The target was an RDAC family protein from Traorella, possibly just one domain of it. The site centred on a short helix near the start of the chain, where exposed phenylalanines lay among polar residues.

Target sequence: MAEINFSHIFDINQLFKKKEIDYSIHLFGGCSSCGAYLICEGETVERKQLEAIMNDYFKEKWLKVHLSDDLSLSVESLLK

Starting minibinder, 90 residues: SGLSERYIRRLRRELGEGVESMEEIRALVMERGREFLRENPGASEEEKEEFIREALEVLDEVYARLAPRGLVTMREMQDLADRLTRMMLN

Predicted complex (target, then binder):
Amino acid sequence: MAEINFSHIFDINQLFKKKEIDYSIHLFGGCSSCGAYLICEGETVERKQLEAIMNDYFKEKWLKVHLSDDLSLSVESLLK
Amino acid sequence: SGLSERYIRRLRRELGEGVESMEEIRALVMERGREFLRENPGASEEEKEEFIREALEVLDEVYARLAPRGLVTMREMQDLADRLTRMMLN
Repeated sequence: MAEINFSHIFDINQLFKKKEIDYSIHLFGGCSSCGAYLICEGETVERKQLEAIMNDYFKEKWLKVHLSDDLSLSVESLLK
Repeated sequence: SGLSERYIRRLRRELGEGVESMEEIRALVMERGREFLRENPGASEEEKEEFIREALEVLDEVYARLAPRGLVTMREMQDLADRLTRMMLN
């Protein structure tokens, strides 16, 4: 089952800080398989760029994320 | 192996010994973090970040085990994760 965990949240937030990206990632409550969402805390960044940065991180975890217009994330497993 | 290894091994053991209340989980996690800092006052930011990451991996395991039984909530666990992070990187 594909899901984004607390350690992933920590890593992505640190990655955004190191890249000077003014976004933070958070988990939805109540359902671990529902994924996460971003909050924009400063200058906007193109959704495809944010998605690419996160997926560069997540591919090593065998995960892929999709970032929707409302900044919600969904996740899928890259494992067959 | 790193500075965090023995603390995380202990935390994993303690949380696996039938601890099912959020109060006990919070107390154990925060105490291991305080212990790490007390015993390693020269730890770098990177070493503290490694401790946090590994502790949060333990919390991922605890959440997966206890949340389906209604014993912990996502909000409680995220609050603890945030609290640990602020304590260690402050």

All structures and outcomes here came from computation, not experiment. Each design made one substitution in the incumbent, the best binder so far, whose helices 3 and 4 faced the target.

The first design changed Gln78 to Asn in helix 4, where glutamine rested against the target's Phe6. The predicted interface was worse than the incumbent's. No reliable pose emerged, so the idea that the shorter amide missed the ring remained a guess.

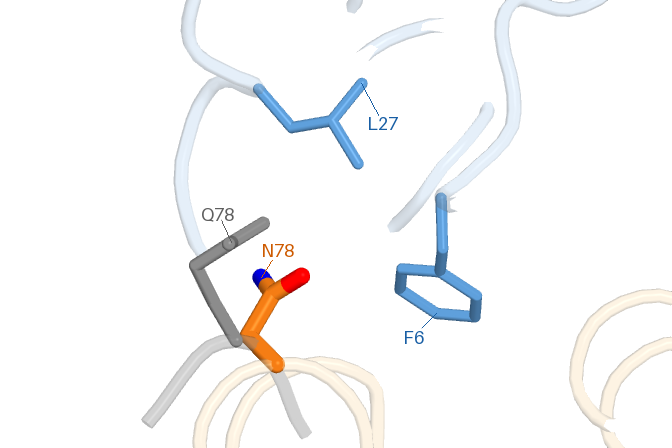
Gln78 to Asn, with the old side chain in gray, the new one in orange, and target Phe6 and Leu27 in blue. Dashes in these pictures mark polar contacts in a single prediction; the description keeps to bonds found in a majority of the models.

Glu49 to Val, in helix 3, replaced a residue that touched target Phe10 and hydrogen-bonded to target Gln14. It produced roughly equivalent predicted binding, and the incumbent stayed. Valine kept the Phe10 contact without the hydrogen bond, so nonpolar packing may have offset the loss.

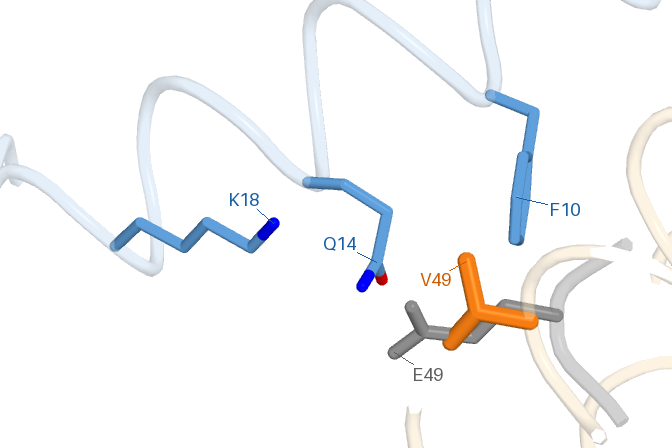
Glu49 to Val, with target Phe10, Gln14 and Lys18.

Ala67 to Phe altered a helix 3 position with no consistent target contact. In the modelled complex, this variant bound more favorably and became the incumbent. The ring reached target Cys31, while the binder's Thr85 gained contact with target Phe10. A larger buried surface probably helped.

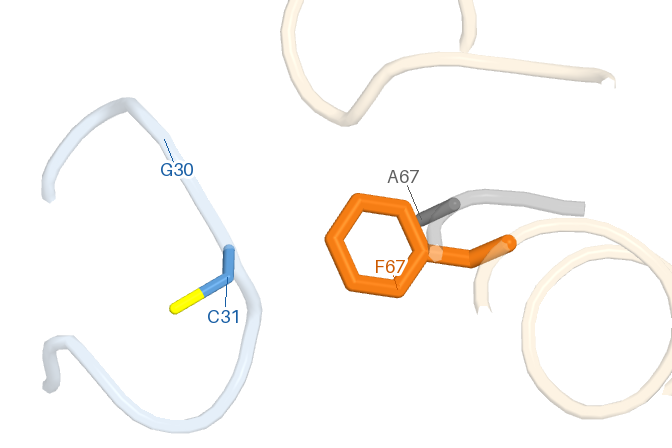
Ala67 to Phe, with target Gly30 and Cys31.

Next came Glu49 to Lys. In this incumbent, the glutamate formed a salt bridge with target Lys18 besides engaging Phe10 and Gln14. Predicted binding was greatly diminished, and the complex could not be placed with confidence. Repulsion from Lys18 was a plausible cause.

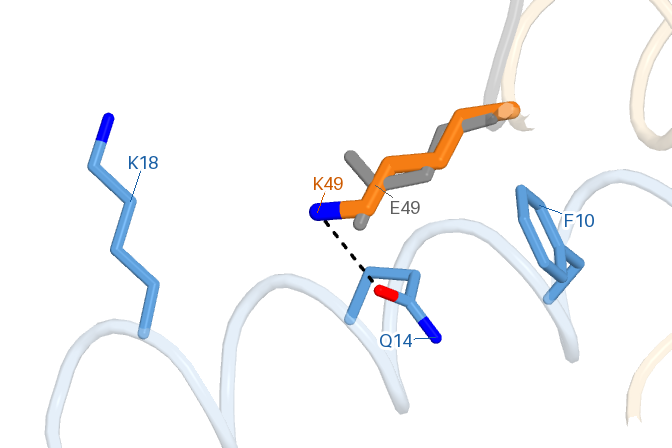
Glu49 to Lys, with target Phe10, Gln14 and Lys18.

Leu56 to Ile changed a helix 3 residue nestled against the target's Phe6, Ser7 and Phe10. It sharply weakened computed binding and left no trustworthy pose. Isoleucine matches leucine in size but branches nearer the backbone, which suggested that shape mattered here.

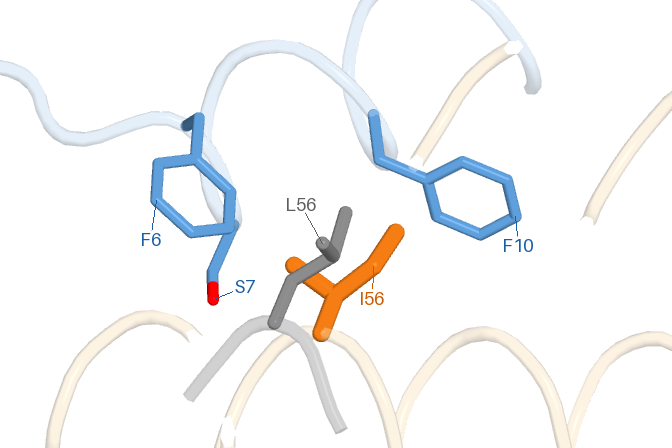
Leu56 to Ile, with target Phe6, Ser7 and Phe10.

Leu59 to Arg replaced a helix 3 side chain that only grazed target Phe6. The predicted interface was far worse than the incumbent's, and its geometry was uncertain. So light a contact did not explain the result, though a charge may have disturbed the binder's own packing.

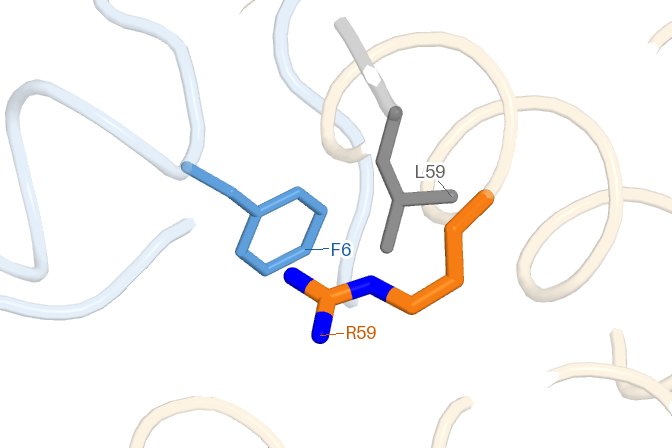
Leu59 to Arg, with target Phe6.

Met77 to Asn, at a helix 4 position leaning on target Phe6, produced much looser predicted binding. No dependable arrangement was found. A short polar amide was probably a poor cover for the aromatic ring.

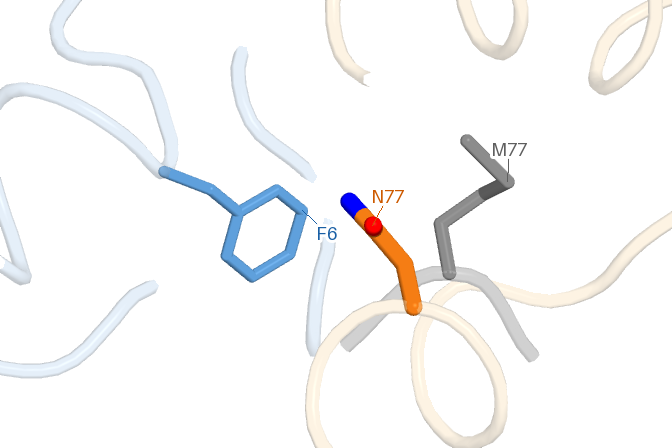
Met77 to Asn, with target Phe6.

Arg53 to Met exchanged a helix 3 residue that lay against target Phe10 and Asp11 and formed a salt bridge with the latter. The modelled variant bound far less favorably, without a convincing pose. Methionine can mimic arginine's nonpolar stem but not its charge, which pointed to the salt bridge as important.

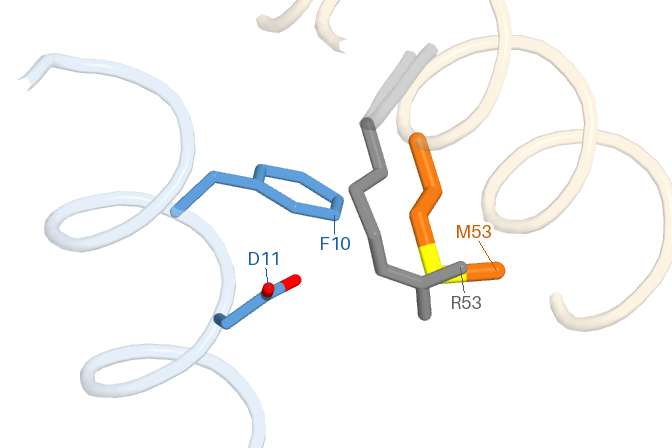
Arg53 to Met, with target Phe10 and Asp11.

Glu49 to Asp shortened the side chain that met target Phe10, Gln14 and Lys18. Binding was predicted to diminish. Aspartate kept the Phe10 contact and the Gln14 hydrogen bond, but the Lys18 salt bridge disappeared, as did the one between binder Arg53 and target Asp11. An acid here apparently needed glutamate's reach to be useful.

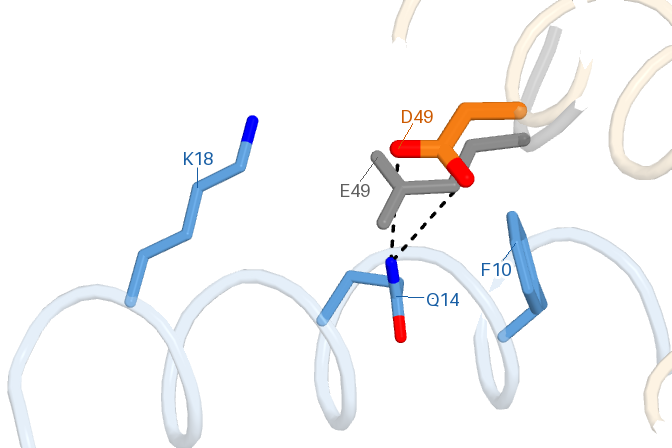
Glu49 to Asp, with target Phe10, Gln14 and Lys18.

Leu56 to Ala trimmed the residue seated against target Phe6, Ser7 and Phe10. It greatly weakened predicted binding, and the binder's placement was unresolved. Together with the isoleucine result, this suggested that the spot required both leucine's bulk and its shape.

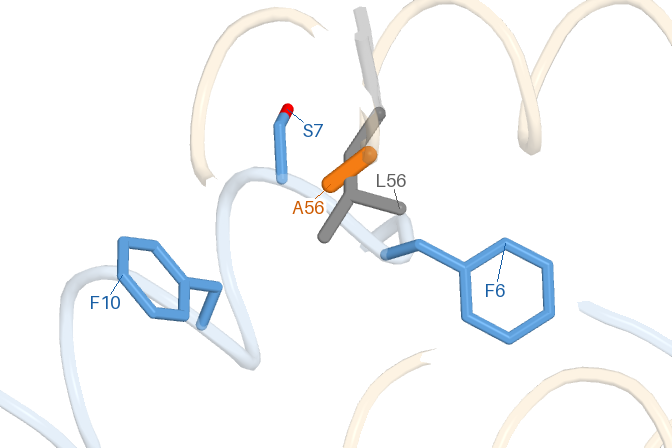
Leu56 to Ala, with target Phe6, Ser7 and Phe10.

Met74 to Ala trimmed a helix 4 residue then touching target Phe6, Leu27, Cys31 and Ser32. The predicted interface was better than the incumbent's, so Ala74 was carried forward with Phe67. Alanine retained only the Cys31 contact, and binder Asp60 stopped packing against target Phe6. These losses did not explain the gain, but methionine may have crowded the target's loop around Cys31.

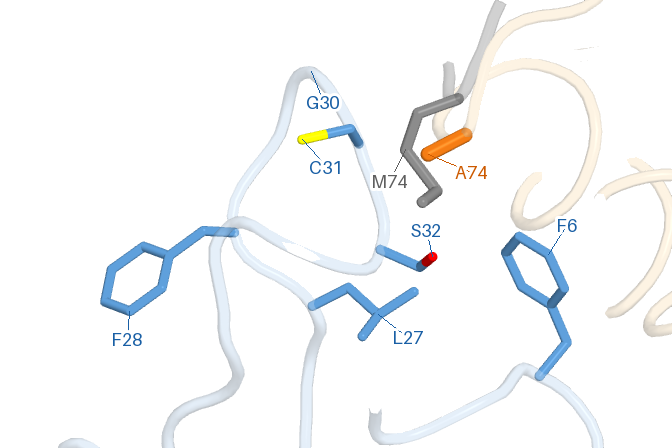
Met74 to Ala, with target Phe6, Leu27, Gly30, Cys31 and Ser32.

Glu45 to Lys reversed a helix 3 charge that had no lasting contact with the target. It produced looser computed binding. Lysine found no steady partner either, so the contacts offered no explanation, although longer-range electrostatics might have contributed.

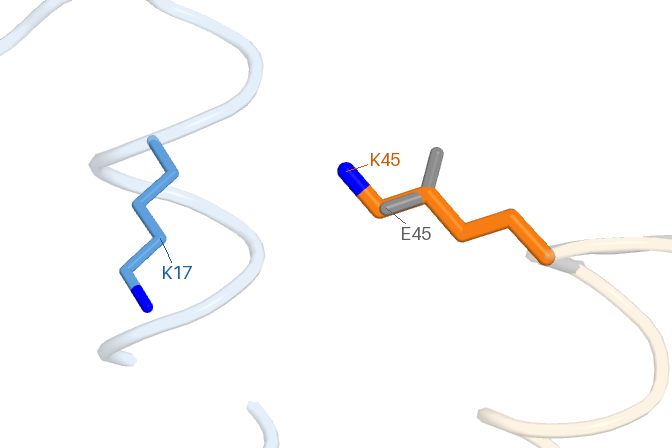
Glu45 to Lys, with target Lys17.

Met77 to Val revisited the methionine beside target Phe6. In the modelled complex, the variant bound more favorably, and it became the incumbent. Valine still touched Phe6. Given the asparagine result, a smaller residue seemed acceptable if it stayed nonpolar, and valine may also have lost less flexibility on binding than methionine.

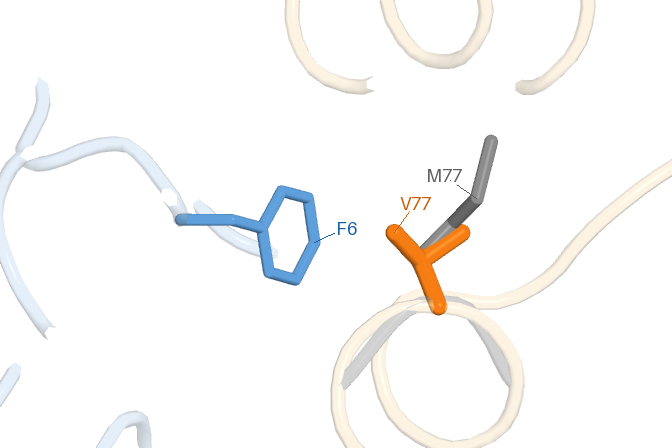
Met77 to Val, with target Phe6.

Asp60 to Asn neutralized a helix 3 residue that touched target Asn5 and hydrogen-bonded to the target's Ser7 side chain and the backbone of Phe6 and Ser7. Predicted binding was enhanced, and the substitution was kept. Asparagine gave up the Ser7 backbone bond, preserved the other contacts and added a hydrogen bond to Asn5, while binder Leu89 reached target Phe10. An amide both donates and accepts hydrogen bonds and is easier to bury than a charge, which probably suited this polar patch.

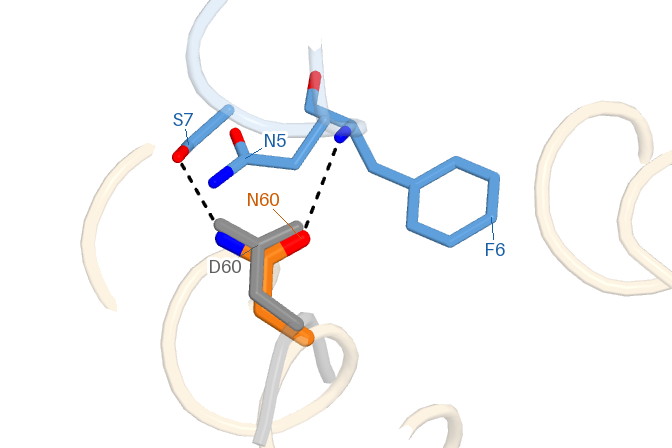
Asp60 to Asn, with target Asn5, Phe6 and Ser7.

Ala74 to Val enlarged a residue that by then touched target Phe6, Gly30 and Cys31, with a hydrogen bond joining its backbone to that of Gly30. It left predicted binding about as it was, so alanine stayed. Valine contacted target Phe6, Leu27, Gly29 and Cys31 but lacked the backbone bond, perhaps an even trade of close approach for packing.

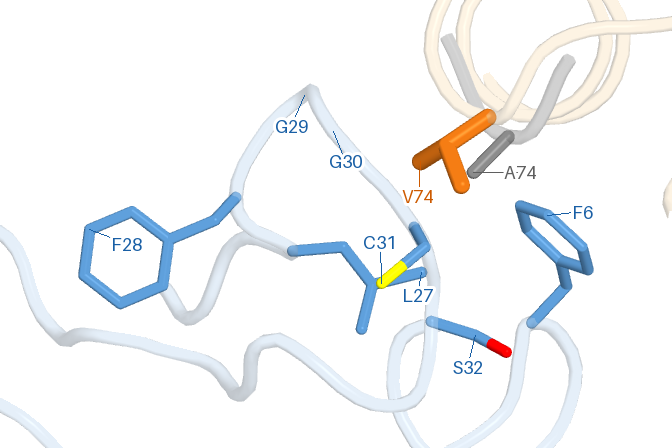
Ala74 to Val, with target Phe6 and the stretch from Leu27 to Ser32.

Asn60 to His replaced the amide bonded to the target's Asn5, Ser7 and Phe6 backbone. The predicted interface was far worse than the incumbent's. Histidine touched Asn5 and Phe6 but hydrogen-bonded to target Glu3 instead. Binder Tyr63 lost its packing and hydrogen bond with target Ser32, and binder Ala74 lost contact with Phe6. The bulkier ring probably did not fit the polar network and shifted the nearby interface.

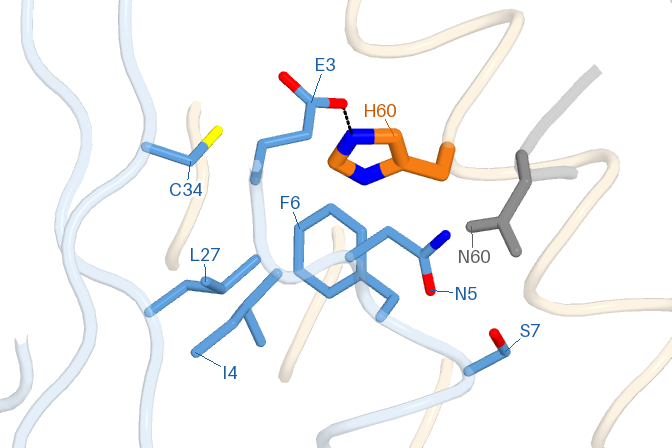
Asn60 to His, with target Glu3, Asn5, Phe6 and Ser7.

The best design overall combined Ala67 to Phe, Met74 to Ala, Met77 to Val and Asp60 to Asn. It was predicted to bind far better than the starting minibinder, with a confidently modelled interface.

Final sequence: SGLSERYIRRLRRELGEGVESMEEIRALVMERGREFLRENPGASEEEKEEFIREALEVLNEVYARLFPRGLVTAREVQDLADRLTRMMLN

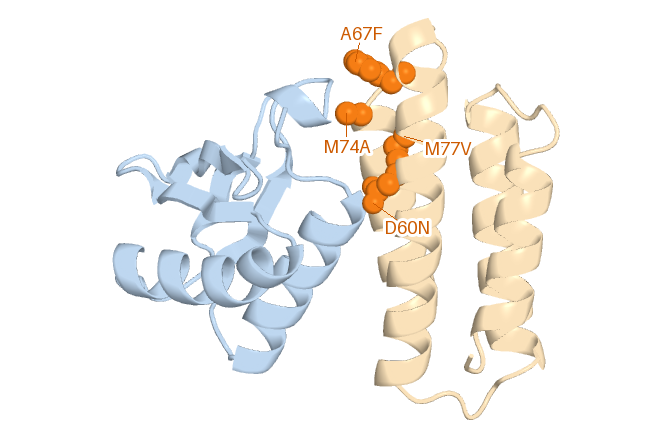
The whole final complex, with the target in pale blue, the binder in pale orange and the side chains that differ from the start as orange spheres.

The predictions favored a binder that covered the target's Phe6 and Phe10 with closely fitting side chains. Binder Leu56 touched both rings, with Tyr63, Ala74, Val77 and Gln78 around Phe6, and Glu49, Ile52, Arg53, Thr85 and Leu89 around Phe10. Binder positions 52, 63, 85 and 89 were never varied. Among those tested, the preferences were leucine at 56, a compact nonpolar residue at 77, alanine or valine at 74, glutamine over asparagine at 78, and phenylalanine at 67 to reach target Cys31.

At the polar edges, the predictions favored asparagine at binder position 60 for target Asn5 and Ser7, arginine at 53 for target Asp11, and glutamate at 49 for target Gln14 and Lys18, although valine did about as well there in the starting binder. They disfavored positive charge at 45, 49 or 59, aspartate at 49, methionine at 53, a smaller or differently branched residue at 56, a polar one at 77, and histidine at 60.